# Mutations in a nanobody designed against a lipoate–protein ligase

The target is a lipoate–protein ligase from Pseudomonadota: MPEILITEKPPGGKLFRVKLRLEGGRIARLRVEGDFFIHPEEALEAIEAVFLGGPATKRAVGEMLDSAVQSHPAQWFGITPDDLKAAIEKGIQEAGHGE

The starting nanobody, numbered sequentially along its chain: EVQLQASGGGLVQAGGSLRLSCAASGRTFRIIAMAWFRQAPGKEREFVTAIFWSDGSTSYTDSVKGRFTISRDNAKNTVYLEMNSLKPEDTAVYYCATVFSIRRGGRLVYSYDFYWGQGTQVTVSS

Computed backbone of the complex, before any changes:
Amino acid sequence: MPEILITEKPPGGKLFRVKLRLEGGRIARLRVEGDFFIHPEEALEAIEAVFLGGPATKRAVGEMLDSAVQSHPAQWFGITPDDLKAAIEKGIQEAGHGE
Amino acid sequence: EVQLQASGGGLVQAGGSLRLSCAASGRTFRIIAMAWFRQAPGKEREFVTAIFWSDGSTSYTDSVKGRFTISRDNAKNTVYLEMNSLKPEDTAVYYCATVFSIRRGGRLVYSYDFYWGQGTQVTVSS
Repeated sequence: MPEILITEKPPGGKLFRVKLRLEGGRIARLRVEGDFFIHPEEALEAIEAVFLGGPATKRAVGEMLDSAVQSHPAQWFGITPDDLKAAIEKGIQEAGHGE
Repeated sequence: EVQLQASGGGLVQAGGSLRLSCAASGRTFRIIAMAWFRQAPGKEREFVTAIFWSDGSTSYTDSVKGRFTISRDNAKNTVYLEMNSLKPEDTAVYYCATVFSIRRGGRLVYSYDFYWGQGTQVTVSS
């Protein structure tokens, strides 16, 4: 399964990358890397995990991310949840699953 | 494998100033930031400030903006925290940390290292 790599540098933010693998219209793997951090660090792992098996659509990504951010309160440094959402949506669009 | 030594704490009157330092030694792979955290009695450890290694940009918690300044000396692997206009609510143990990435199980993760043993006590009297 080919991995989709989205690299972004938001205005006023830091360089980050989303590594995305899709299978059958669902998210099989998602990882976020870059010059940012989240405190507590366990929140990043929880946020990455929320997408596993979820639908690869813009609406579903927004709902899953919003739910994960709400369930795992954390401070974000360098990027924001909206930055991450936009990058994941771009990856889904590049794979032809944009909705 | 990264060791952090924080120093410079003490007792100071409200309105006063202190300068903390934190020297890093040992091996680091990819430093993202160095940061200061604090823990007041009966409270959870909280973020104070960080400096990003790539470009020297800084982040501050709201309650210290305009009063605290983080800086670094790359030659000494040292970060400093200049604390001005200190208030009794700044009383805490101050910890420094290095934020870096490591691989774990083939996956890149973030980790913090804290000062071995204990942080440095800052006490601000009213």

All structures, and every gain, loss or lack of change described here, are computed estimates rather than measurements.

1. The nanobody mutations R107G and Y112L, both in CDR3, leave predicted binding essentially unchanged. Position 107 makes no lasting contact either way. Y112 lies against target F37 and hydrogen-bonds to the backbone of target I38; leucine gives up that bond but adds contact with target L44. Elsewhere, binder W116 meets target H39, while binder R30 loses its salt bridge to target D35. Gains and losses may cancel, and the starting sequence remains the working design.

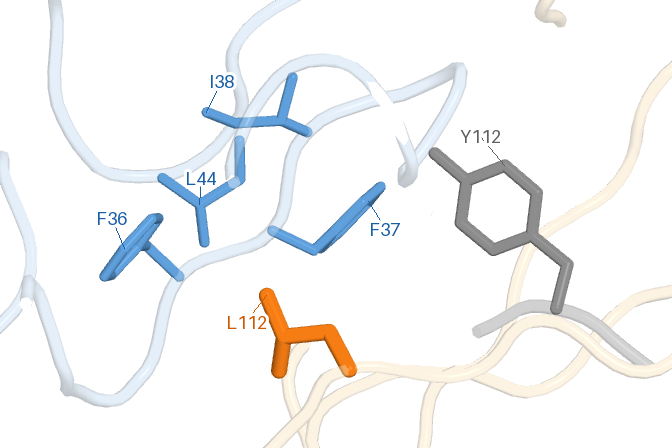
Y112L near target F37, I38 and L44, with the old side chain gray, the new one orange and target residues blue. Here and below, any dashes link polar atoms that lie close in one sampled model; the description keeps to bonds found in a majority of the models.

2. With R30I in CDR1 and Y112R, predicted binding is improved. I30 abandons the salt bridge to target D35. R112 trades the tyrosine's contacts for a salt bridge with target E48 and packing against target L44 and R31, despite the latter's like charge. Binder F52, Y110 and F114 also gain contacts, so the benefit may be spread across the interface. This mutant becomes the working design.

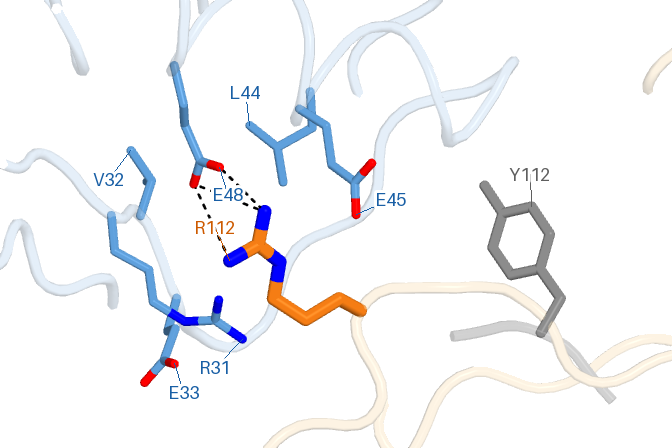
Y112R with target R31, L44 and E48.

3. Combining S57E in CDR2 with Y110H reduces predicted binding. E57 turns serine's hydrogen bond to target K14 into a salt bridge. H110 hydrogen-bonds to the backbone of target G34 and F36 but lacks tyrosine's packing against target E33. Meanwhile, binder F52 loses target F36, and binder D113 presses against the similarly charged target E41. These costs may outweigh the new polar bonds, and the pair is dropped.

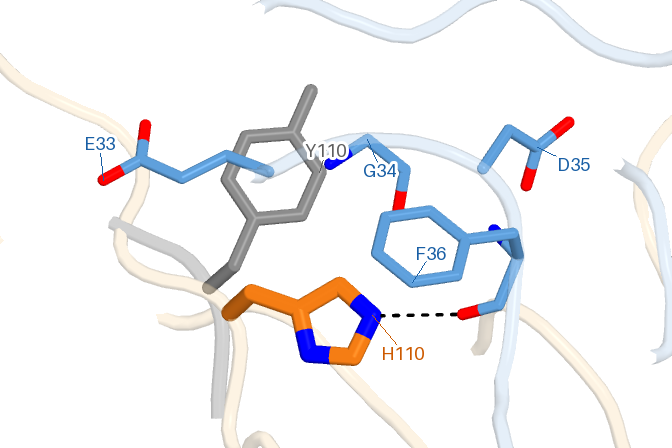
Y110H with target E33, G34 and F36.

4. For the CDR2 pair F52L and S57Y, predicted binding is sharply reduced, and no reliable complex emerges. In the working design, F52 touches target K14, F36, F37, F77 and G78. Leucine probably covers this largely aromatic patch less well, while tyrosine may be too bulky to copy serine's bond to target K14. Neither is kept.

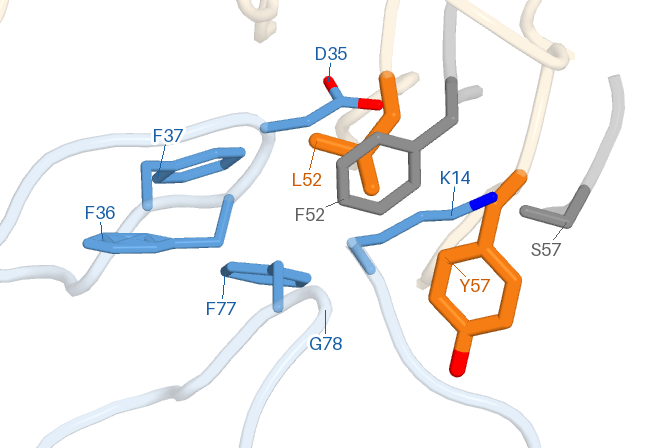
F52L and S57Y with target K14, F37 and F77.

5. F52G with R112E greatly reduces predicted binding, leaving the nanobody's placement uncertain. Glycine removes the ring at 52 entirely, and glutamate puts a negative charge where arginine pairs with target E48. Either could be responsible, and the working design stands.

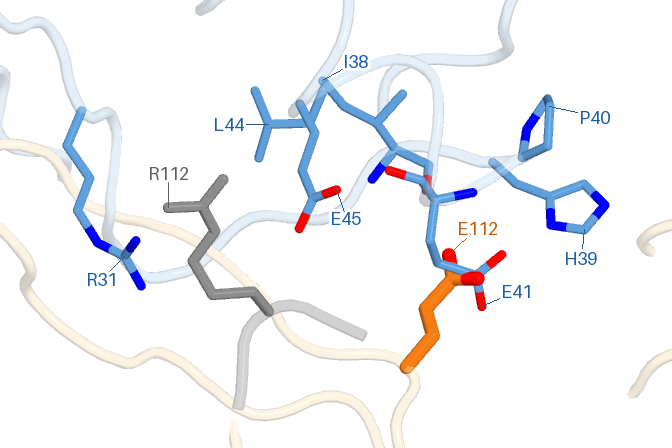
R112E with target R31, E41, L44 and E45.

6. Predicted binding is much reduced by I32P in CDR1 and D55N in CDR2, with no dependable binding mode. I32 rests against target D35, and proline may distort its loop. Asparagine resembles D55 in size but lacks the charge for a salt bridge with target K14. Both are discarded.

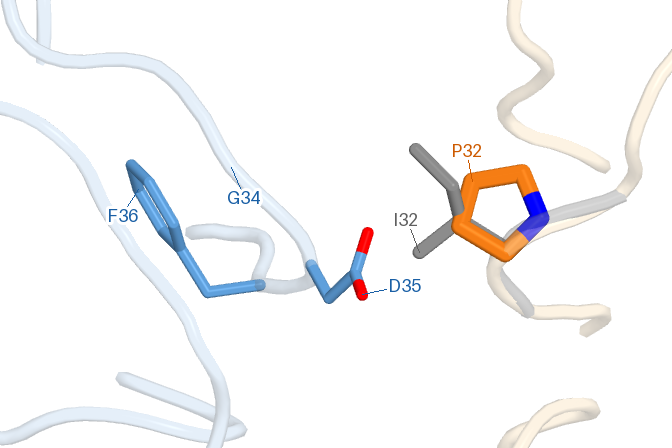
I32P with target G34, D35 and F36.

7. The mutant carrying D55E and F114N shows strongly reduced predicted binding and cannot be placed with confidence. Glutamate preserves the charge facing target K14 but lengthens its reach. In CDR3, F114 lies against target F37 and E41, a contact that small, polar asparagine would probably make poorly. The pair is set aside.

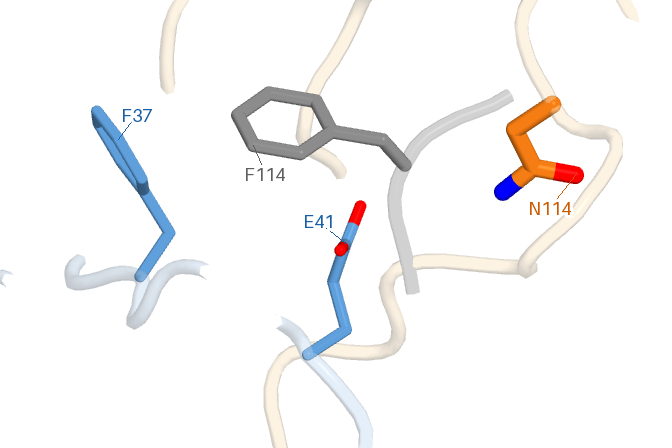
F114N with target F37 and E41.

8. Two CDR3 mutations, V99Y and Y110T, reduce predicted binding severely and yield no trustworthy complex. V99 touches target F37, where a tyrosine may be hard to accommodate. Threonine also shortens the side chain that covers target E33 and G34. The working design is retained.

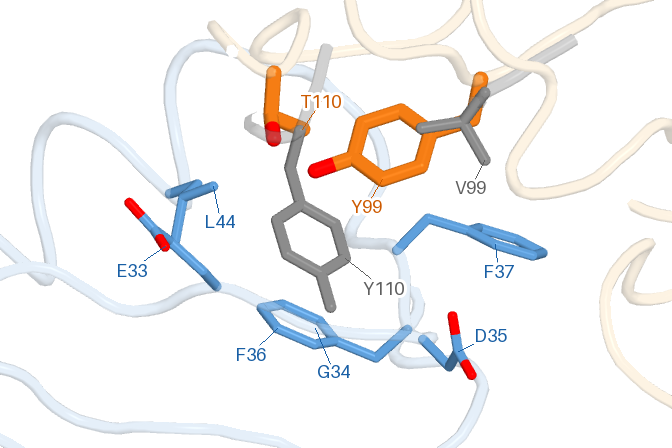
V99Y and Y110T with target E33, G34 and F37.

9. When F52V accompanies S57L, predicted binding is again heavily reduced and the complex is poorly defined. Valine offers far less surface than phenylalanine to the target's aromatic patch, and leucine has no hydroxyl for target K14. Neither carries forward.

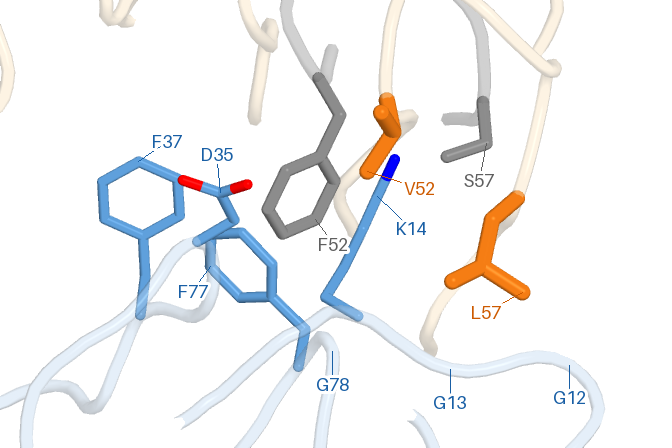
F52V and S57L with target K14, F37 and F77.

10. Y110H together with F114D leaves predicted binding greatly reduced, without a settled orientation. Histidine replaces the ring lying on target E33 and G34. Aspartate removes the ring against target F37 and could repel target E41, which may explain why this fares worse than the earlier Y110H mutant. It too is dropped.

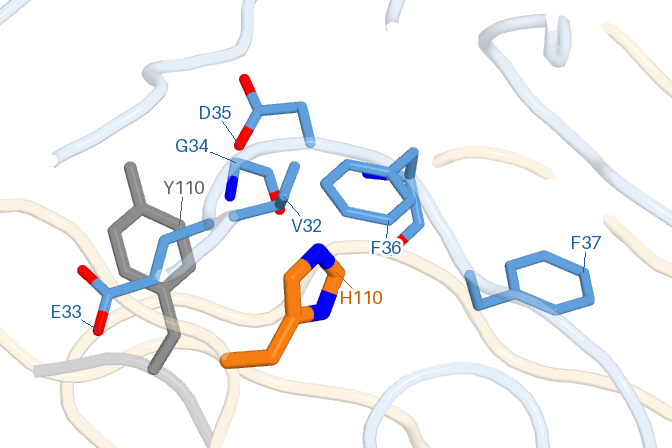
Y110H with target E33, G34 and F36.

11. With D55E and F114E, predicted binding is sharply reduced and the fit is unresolved, so the working design stays. E55 may misalign the salt bridge to target K14, and E114 would bring like charge toward target E41. Every replacement of binder F114 so far fares badly, suggesting that its ring matters, although each comes with a second mutation.

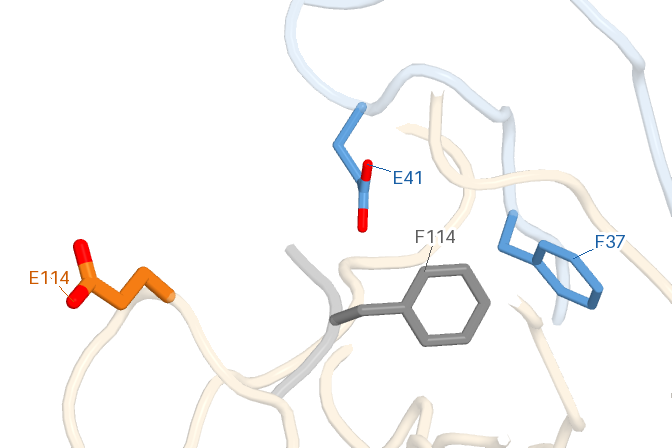
F114E with target F37 and E41.

12. A33Y in CDR1 and D113N in CDR3 reduce predicted binding substantially, giving no credible arrangement. D113 only grazes target E41, so neutralizing it seems mild. The likelier difficulty is crowding, as tyrosine replaces a methyl group already touching target F37. The mutant is not kept.

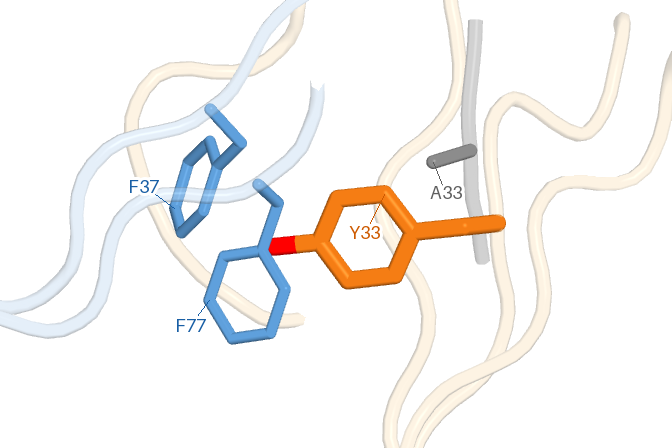
A33Y with target F37 and F77.

13. Predicted binding is improved by R112Q and D113Q. Q112 gives up the salt bridge to target E48 but leaves target R31, keeps target L44, and recovers the original tyrosine's contacts with target F37 and the I38 backbone. Q113 makes no lasting contact but removes a negative charge near target E41. Binder I32, F52 and S54 gain contacts around target D35 and F36, while binder Y110 disengages and binder F114 loses a backbone hydrogen bond. Both glutamines enter the working design, their separate contributions unknown.

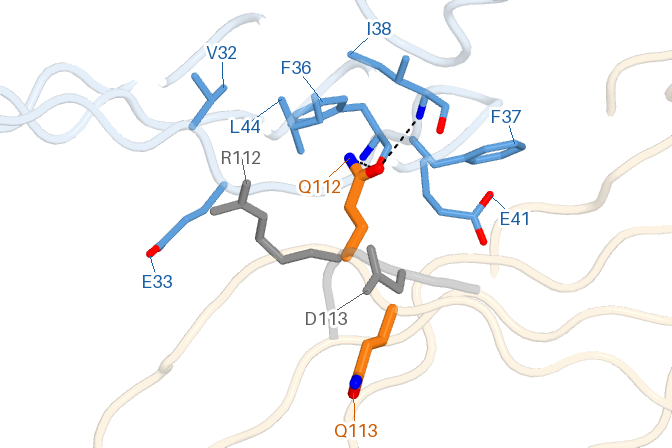
R112Q and D113Q with target F37, I38, E41 and L44.

14. F52V with the CDR3 mutation L108E greatly reduces predicted binding, and no clear pose remains. Glutamate replaces a leucine resting on target E33, inviting repulsion. Each mutant lacking binder F52 has now fared very poorly, whatever the accompanying mutation, which points to a need for that ring. The working design is unaltered.

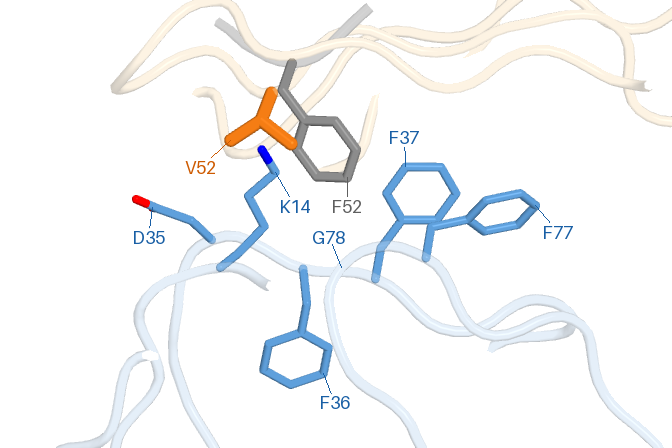
F52V with target K14, F36, F37 and F77.

15. The neighboring mutations Y110K and S111A improve predicted binding. Neither old side chain holds a persistent contact in the working design. A111 now sits against target E33, and K110 brushes target E45. A positive charge may suit this acidic neighborhood, although no salt bridge appears there. This becomes the working design.

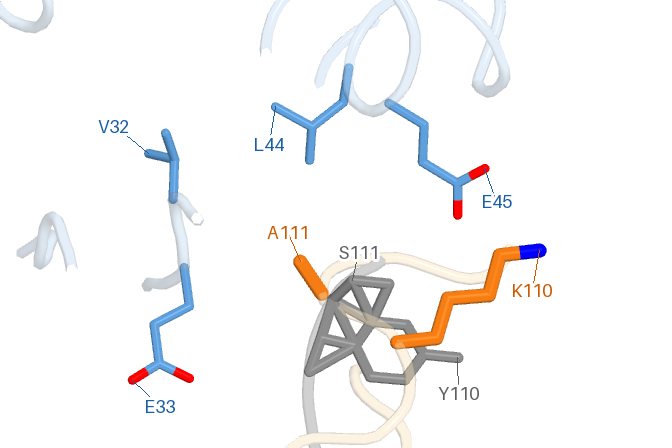
Y110K and S111A with target E33 and E45.

16. Introducing A33Y and K110H strongly reduces predicted binding and leaves the complex uncertain. Histidine gives up most of the positive charge near target E45, and tyrosine may again crowd target F37. Both mutations also appear in earlier unfavorable pairs, so their effects cannot be separated, and neither is adopted.

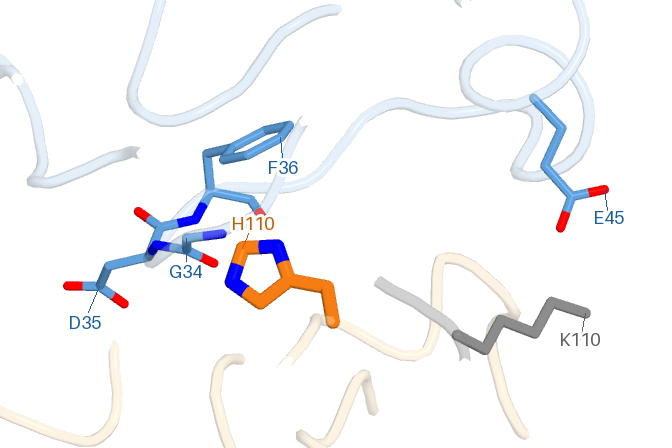
K110H with target G34, D35, F36 and E45.

17. With V99Y and Q113R, predicted binding is greatly reduced. Y99 still touches target F37, and R113, like glutamine, only skims target E41. However, binder Q112 loses target F37 and its bond to the I38 backbone, and binder A111 loses target E33. The larger ring may displace this stretch of CDR3, though arginine could contribute. The pair is discarded.

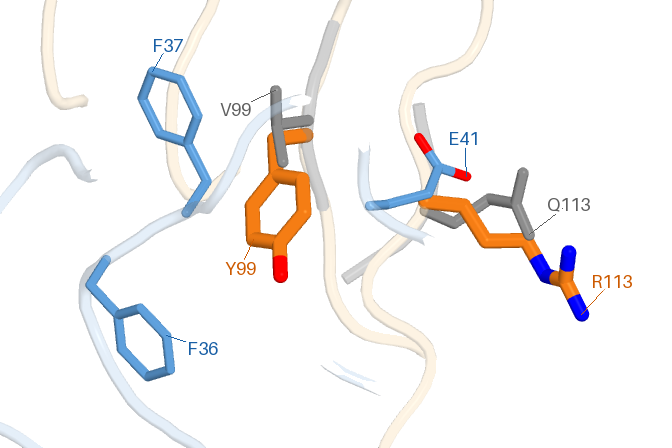
V99Y and Q113R with target F36, F37 and E41.

The best design is mutant 15, whose predicted binding is greatly improved over the start, with a confidently modelled interface. Relative to the starting nanobody it carries R30I, Y110K, S111A, Y112Q and D113Q.

Its sequence is: EVQLQASGGGLVQAGGSLRLSCAASGRTFIIIAMAWFRQAPGKEREFVTAIFWSDGSTSYTDSVKGRFTISRDNAKNTVYLEMNSLKPEDTAVYYCATVFSIRRGGRLVKAQQFYWGQGTQVTVSS

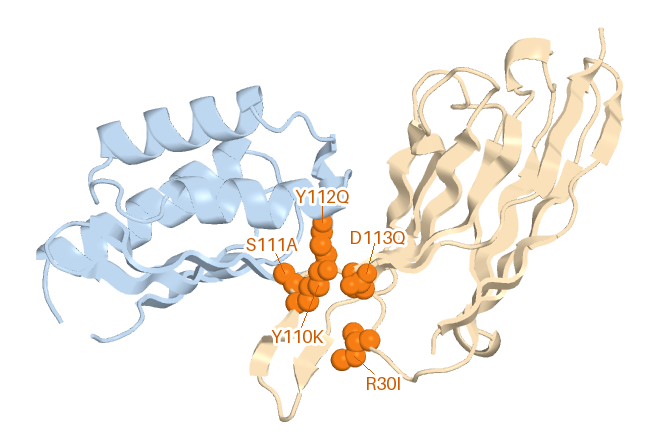
The final complex, with the target pale blue, the nanobody pale orange and the side chains that differ from the start as orange spheres.

The predictions favor a binder that closely surrounds target F37, using compact side chains at binder positions 33, 50 and 99 and phenylalanines at 52 and 114. In the nanobody framework, F47 covers target F77, while F37 and W116 meet target H39.

Around this core, the models favor matched polar partners: binder D55 and S57 for target K14, binder S54 for target D35, and binder R103 for target E33, which binder L108 and A111 also touch. At binder position 112, glutamine combines packing against target F37 and L44 with hydrogen bonds to the backbone of target I38 and E41. A neutral residue at binder 113 and lysine at binder 110 appear to suit the target's acidic helix.

The predictions disfavor tyrosine at binder 33 or 99, loss of the ring at 52 or 114, and added negative charge near target E33, E41 or E48. An extra salt bridge is no guarantee of improvement. Because every mutant carries two mutations, these preferences for individual positions remain inferences.